Designing a minibinder for 2-amino-4-hydroxy-6-hydroxymethyldihydropteridine pyrophosphokinase

The target is bacterial 2-amino-4-hydroxy-6-hydroxymethyldihydropteridine pyrophosphokinase.

Target sequence: MALVFIGLGSNQGDGSHNLRQAWRDLGLASNTTLLALSSPYLTRPIYKAGWLESGKTLAKQWFTNAVGVLEYRGTPDELLGLLLSIEGGMGRQRGESFDRPVDLDILYFDTLTMETDALTIPHPAIQDRLFVLAPMEELAPEHHHPVLALTTAQMRRNLPPESAGDVRKTHWDERESP

Starting binder: MTEAERDYEAARRFLERMRRLVRELAERGNLTDEEIERRVLDAIEEAKEEVKGINADAFARFFIREAKREYRRR

Folding the sequences together gives this model.
Amino acid sequence: MALVFIGLGSNQGDGSHNLRQAWRDLGLASNTTLLALSSPYLTRPIYKAGWLESGKTLAKQWFTNAVGVLEYRGTPDELLGLLLSIEGGMGRQRGESFDRPVDLDILYFDTLTMETDALTIPHPAIQDRLFVLAPMEELAPEHHHPVLALTTAQMRRNLPPESAGDVRKTHWDERESP
Amino acid sequence: MTEAERDYEAARRFLERMRRLVRELAERGNLTDEEIERRVLDAIEEAKEEVKGINADAFARFFIREAKREYRRR
Repeated sequence: MALVFIGLGSNQGDGSHNLRQAWRDLGLASNTTLLALSSPYLTRPIYKAGWLESGKTLAKQWFTNAVGVLEYRGTPDELLGLLLSIEGGMGRQRGESFDRPVDLDILYFDTLTMETDALTIPHPAIQDRLFVLAPMEELAPEHHHPVLALTTAQMRRNLPPESAGDVRKTHWDERESP
Repeated sequence: MTEAERDYEAARRFLERMRRLVRELAERGNLTDEEIERRVLDAIEEAKEEVKGINADAFARFFIREAKREYRRR
């Protein structure tokens, strides 16, 4: 079985609820074992030019992000298929492809390094994203990136100091505690 | 061996150690939920110096739940 870190993000509705539902859905798969889930983090949205051009009213609220750890039996491509299935299932309830309720990313899959048209592992932007590094630091501050040979804590310290205001740790709703 | 490979091996050993504890607790009699939790937390505390690539405390809820579940199955 592989030890896998999953990035979770939501910018719609009740972000905390959405991430917890996605995490539970991952645990329903027979070839997963959920081991740990970070606290939720309120994070400043990063707007892409194409997203703004879609004409959607962007939320003024922060995103909700977390990282989870699971054991997985299967290939990275099979895991990607599972993640896309969960995203699609939750997205069908909303009906808009640009405003999916959750985004699920493979951050690390054991020490594997790979790059295909569909999948890059480790995730290519880990070192640049405080909304990944903050929950990762909660779960694994001394975890080494297999390519960069930097720890989570080191990658976080490499970010501009002004970015610290972009992320706040919060708590899961106690009434829905896992 | 790279630092990342050392992290993974240490994490795997930690998970195996905790699974062994869960089985040992399930085989032992006369434990309360509080005693199961304490033993899991003590084992996590002992493992922290040996496992650097993960925060062992982040796994406490999982192993406490697994230990209680397996104990009740006995």

All structures here, and all verdicts on binding, come from computation rather than measurement.

Q: The binder's A58, in helix 3, rests against target L139. What does A58->L do?

A: Computed binding goes down sharply. L58 only grazes target L35, and binder F59 loses target V69. The larger side chain may not fit in this setting.

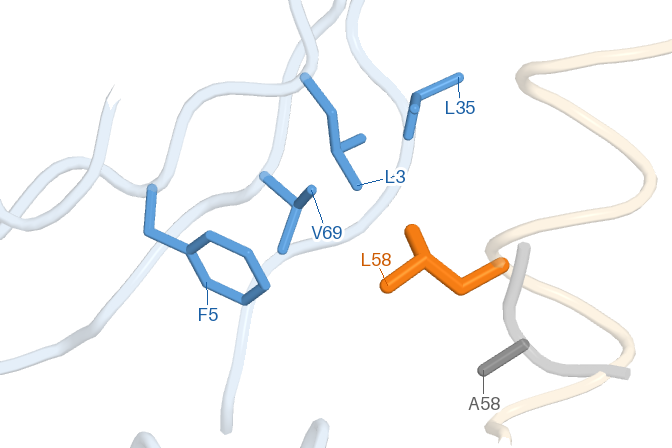
A58->L amid target L3, F5, L35 and V69, with the old binder overlaid on the new pose, the old side chain gray, the new one orange and the target blue. The close-ups each come from a single predicted structure, whose polar contacts are dashed; only those that persist from model to model count as bonds in the text.

Q: Binder loop residues K52 and G53 brush target E142 and H143, while F59 lies against target L35, A36 and V69. How does a mutant with K52->R, G53->N and F59->L fare?

A: Computed binding goes far down, and no reliable pose emerges. Losing the aromatic ring or the flexible glycine could be responsible.

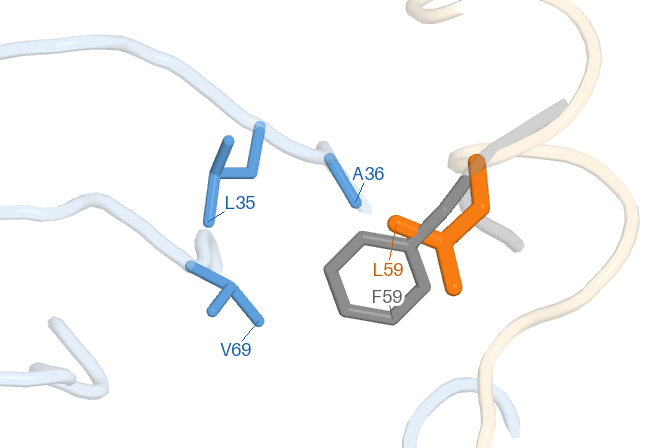
F59->L overlaid on the earlier pose, near target L35, A36 and V69.

Q: D7, in the binder's helix 1, hydrogen-bonds to the backbone and side chain of target H144. What if D7->Y joins A58->W and F59->W?

A: The result is a steep fall in computed binding. The binder cannot be placed with confidence, perhaps because three bulky rings crowd the interface.

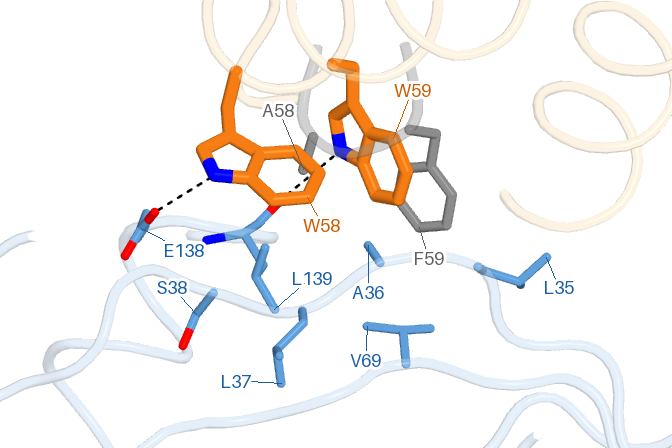
A58->W and F59->W with target L35, A36, V69 and L139.

Q: What about K52->R and G53->N, near target E142, combined with A58->L, beside target L139?

A: Computed binding again goes down heavily, with no dependable pose. A58->L is costly alone, so the loop replacements need not be the cause.

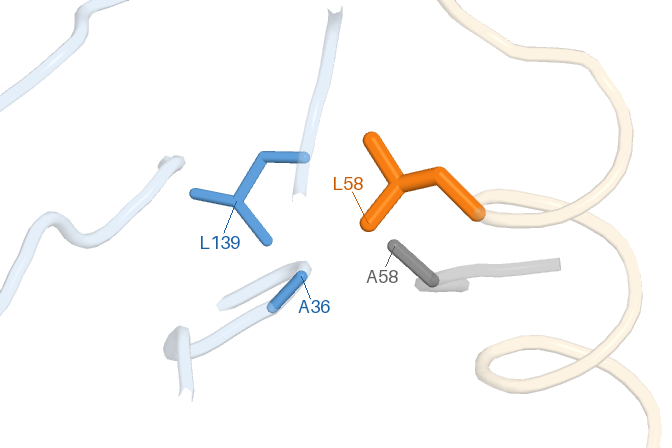
A58->L beside target A36 and L139.

Q: Binder L15, in helix 1, sits against target L35. What follows from L15->S?

A: Computed binding drops a long way. S15 still meets L35 and hydrogen-bonds to target E71, but the pose shifts and binder E5 leaves target T111. A small polar group seems a poor substitute for leucine's hydrophobic packing.

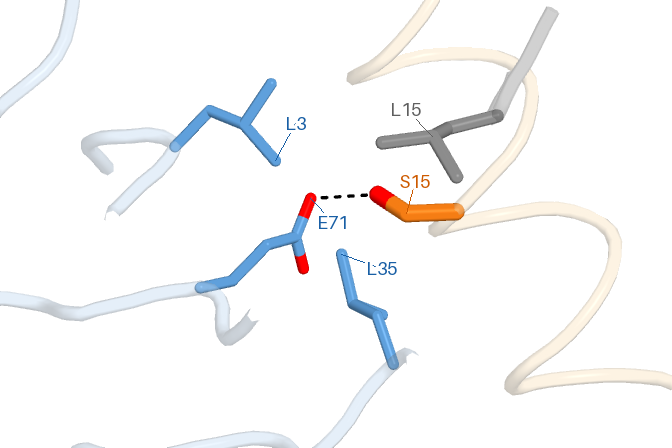
L15->S with target L3, L35 and E71.

Q: A4, early in the binder's helix 1, touches target P146. How does A4->Q turn out?

A: Down goes computed binding, by a wide margin, leaving no trustworthy pose. This spot may suit only a small side chain.

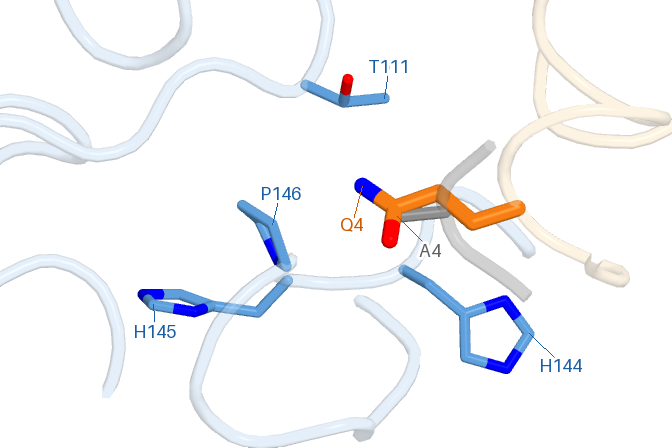
A4->Q near target T111, H144 and P146.

Q: Binder loop residue N55 hydrogen-bonds to the backbones of target E138 and L139 and packs against L139. What does N55->V do?

A: Computed binding goes up, and this mutant becomes the working design. V55 trades the hydrogen bonds for packing against target L139, A140 and P141, a largely nonpolar stretch that plausibly suits valine. Binder Y8 also gains contact with target T111 and a hydrogen bond to H143.

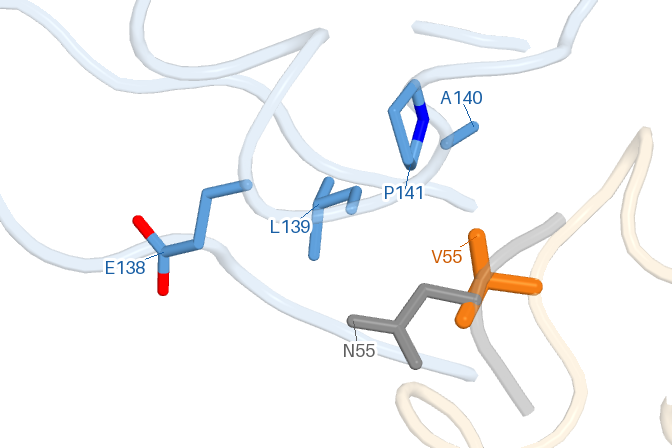
N55->V with target E138, L139, A140 and P141.

Q: In binder helix 1, E3 leans on target H144, D7 hydrogen-bonds to it, and A11 grazes target L3. What comes of E3->Y, D7->E and A11->G?

A: Computed binding goes down greatly, and the pose is uncertain. Glutamate may be too long for aspartate's hydrogen bonds, and glycine may loosen the helix.

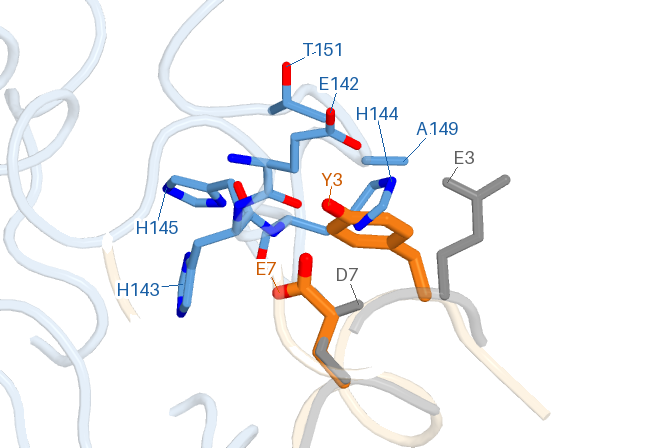
D7->E and E3->Y overlaid on the earlier pose, around target H143 and H144.

Q: Binder E5, in helix 1, contacts target T111. What happens with E5->N?

A: There is a large drop in computed binding. The binder settles differently, with N5 hydrogen-bonding to the backbone of target L139. The contacts do not explain the move.

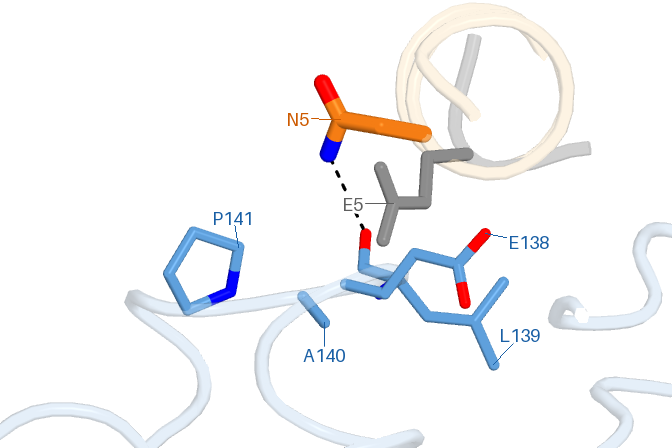
E5->N near target E138, L139 and A140, with the old binder overlaid on the new pose.

Q: Binder V55 covers target L139 to P141. In helix 3, R61 skims target P178 and F62 meets target T33 and L35. What do V55->N, R61->P and F62->Y do together?

A: Computed binding goes up, so the working design takes all three. N55 regains its backbone hydrogen bonds, Y62 lies along target T33, L34 and L35, and P61 makes no lasting contact. Since valine previously beat asparagine, the gain may come from helix 3, though no replacement is isolated.

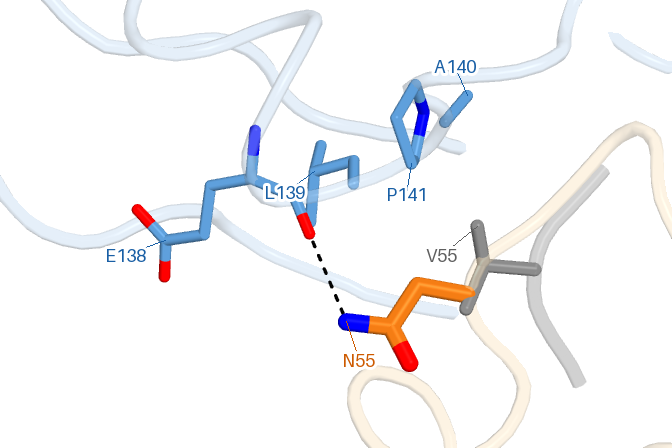
V55->N with target E138, L139, A140 and P141.

Q: Binder A11 grazes target L3, A58 rests on target L139, and R65, in helix 3, skims target P178. How about A11->L, A58->L and R65->E?

A: Up goes computed binding, and all three enter the working design. L11 packs against target L3 and L58 against E138 and L139, while E65 has no stable partner. Binder Y62 gains a hydrogen bond to target W23. The leucines may fill hydrophobic gaps, and the contrast with A58->L alone suggests that its effect depends on the surrounding residues.

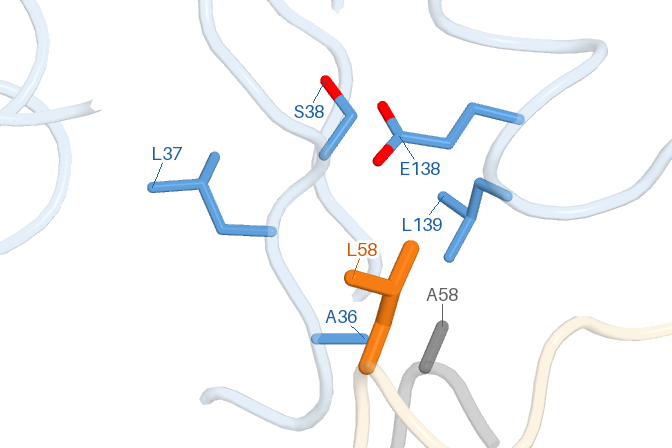
A58->L among target A36, L37, S38, E138 and L139.

Q: Binder loop residue I54 touches target A140. What does I54->L do?

A: Computed binding holds about level, and the working design keeps I54. Leucine makes the same contact, so either hydrophobic shape apparently serves.

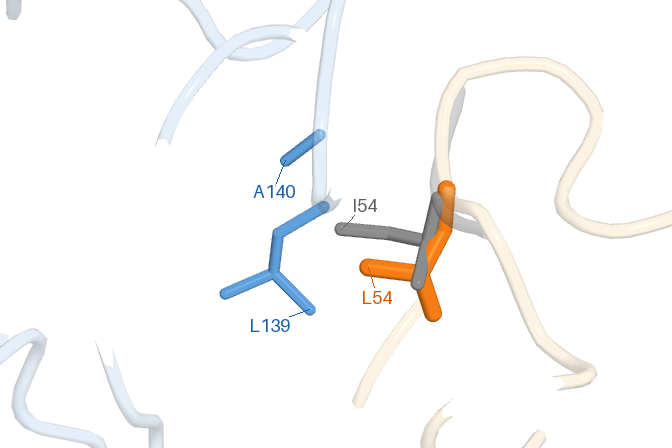
I54->L beside target L139 and A140.

Q: Binder K52 only brushes target E142. What is the effect of K52->V?

A: Computed binding is essentially unchanged, and K52 stays. V52 has no regular contact with the target, suggesting that the lysine's charge contributes little.

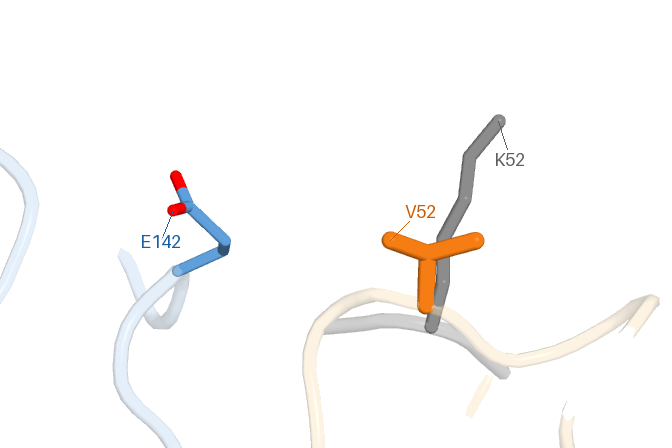
K52->V near target E142.

Q: R12, in binder helix 1, forms a salt bridge with target D110, hydrogen-bonds to the M1 backbone and packs against L3. Binder L15 covers target L3 and L35, and N55 holds the E138 and L139 backbones. What of R12->I, L15->R and N55->V?

A: Computed binding goes down steeply, with no credible pose. Valine has already worked at 55, so the likelier causes are the lost salt bridge and a charge placed against leucines.

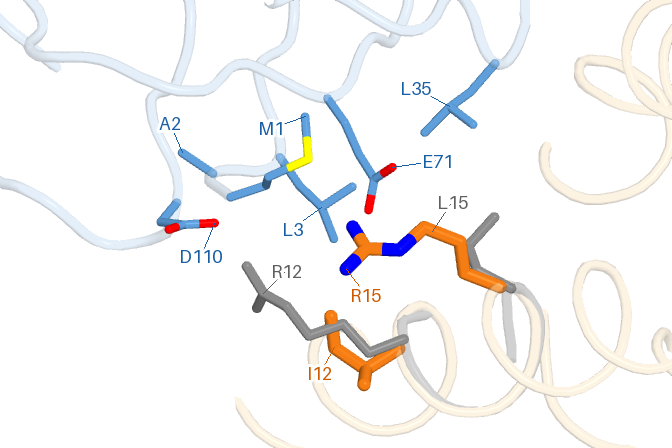
L15->R and R12->I overlaid on the earlier pose, by target M1, L3, L35 and D110.

Q: Binder D7 bonds to target H144, R19 in helix 1 forms a salt bridge with target E71, and Y62 bonds to target W23 while covering L34 to A36. What do D7->A, R19->E and Y62->P bring?

A: They send computed binding far down. A7 hardly reaches the target, E19 loses the salt bridge, and P62 retains only L35. Binder Y8 also loses target F5 and H143. Any of these losses could matter, as could proline distorting the helix.

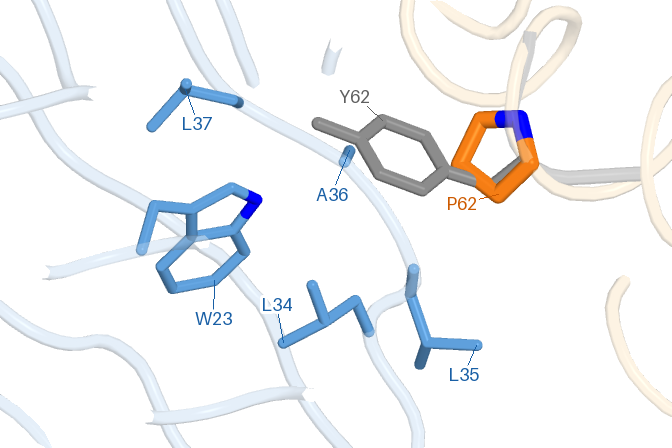
Y62->P with target W23, L34, L35 and A36.

Q: Binder A4 touches target P146, N55 bonds to target E138 and L139, and Y62 to target W23. How do A4->Y, N55->E and Y62->F fare?

A: Computed binding goes down a great deal. Y4 adds contact with target T111, but E55 loses the bond to E138, and F62 lacks the hydroxyl for W23. Bulk at 4 and a negative charge near E138 are also suspects.

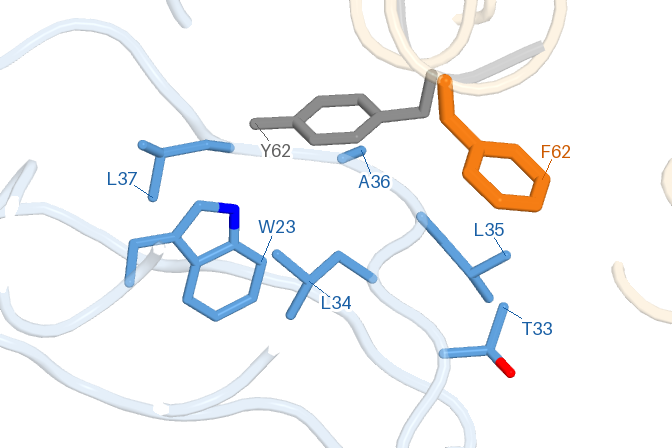
Y62->F with target W23, T33, L34 and L35.

Q: Binder E5 now just skims target T111, R12 engages target M1, L3 and D110, and N55 holds target E138 and L139. What happens with E5->Y, R12->L and N55->Y?

A: Computed binding plunges, and no clear pose is found. Leucine cannot make arginine's polar contacts, though either tyrosine could share the blame.

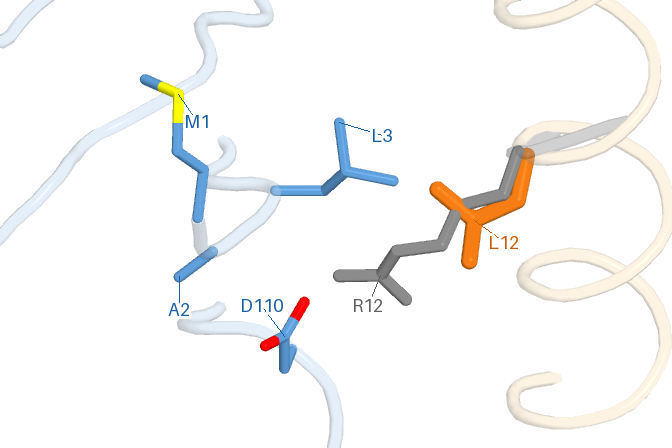
R12->L overlaid on the earlier pose, near target M1, L3 and D110.

Q: Binder F59 lies against target L35 and A36. What does F59->W do alone?

A: Computed binding goes down sharply. W59 adds contact with target V69 and a hydrogen bond to the L139 backbone, but binder Y8 loses target F5 and G53 loses its backbone bond to target E142. The larger ring may nudge the rest of the binder out of place.

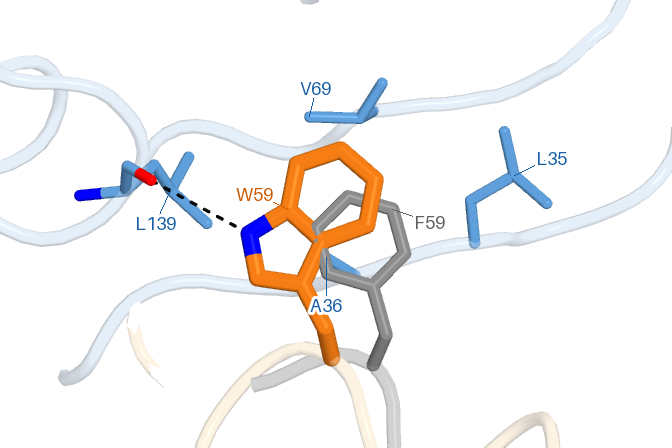
F59->W with target L35, A36, V69 and L139.

The best design overall carries A11->L, A58->L, R61->P, F62->Y and R65->E. Its computed binding is far above that of the start, and its interface is predicted with confidence.

Final binder: MTEAERDYEALRRFLERMRRLVRELAERGNLTDEEIERRVLDAIEEAKEEVKGINADLFAPYFIEEAKREYRRR

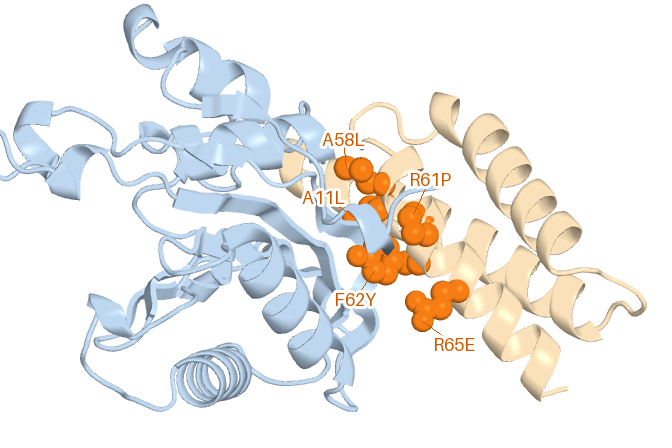
The whole final complex, with the target pale blue, the binder pale orange and the changed side chains as orange spheres.

The predictions favor hydrophobic cover for the target's strands: binder L11 and L15 over L3 and L35, and the rings of F59 and Y62 over L34 to A36, with the tyrosine hydroxyl reaching W23. Binder L58 suits target L139, but only alongside the other accepted replacements.

Around that core, they favor polar partners: binder D7 for target H144, Y8 for D110 and H143, and arginines at 12 and 19 for D110 and E71. Binder position 55 can use asparagine's hydrogen bonds or, in at least one setting, valine's packing. Position 54 accepts leucine and 52 accepts valine.

The predictions argue against enlarging binder A4 or F59, putting asparagine at 5, or making L15 polar. Giving up D7 or either arginine also looks risky, though that evidence comes only from combined replacements.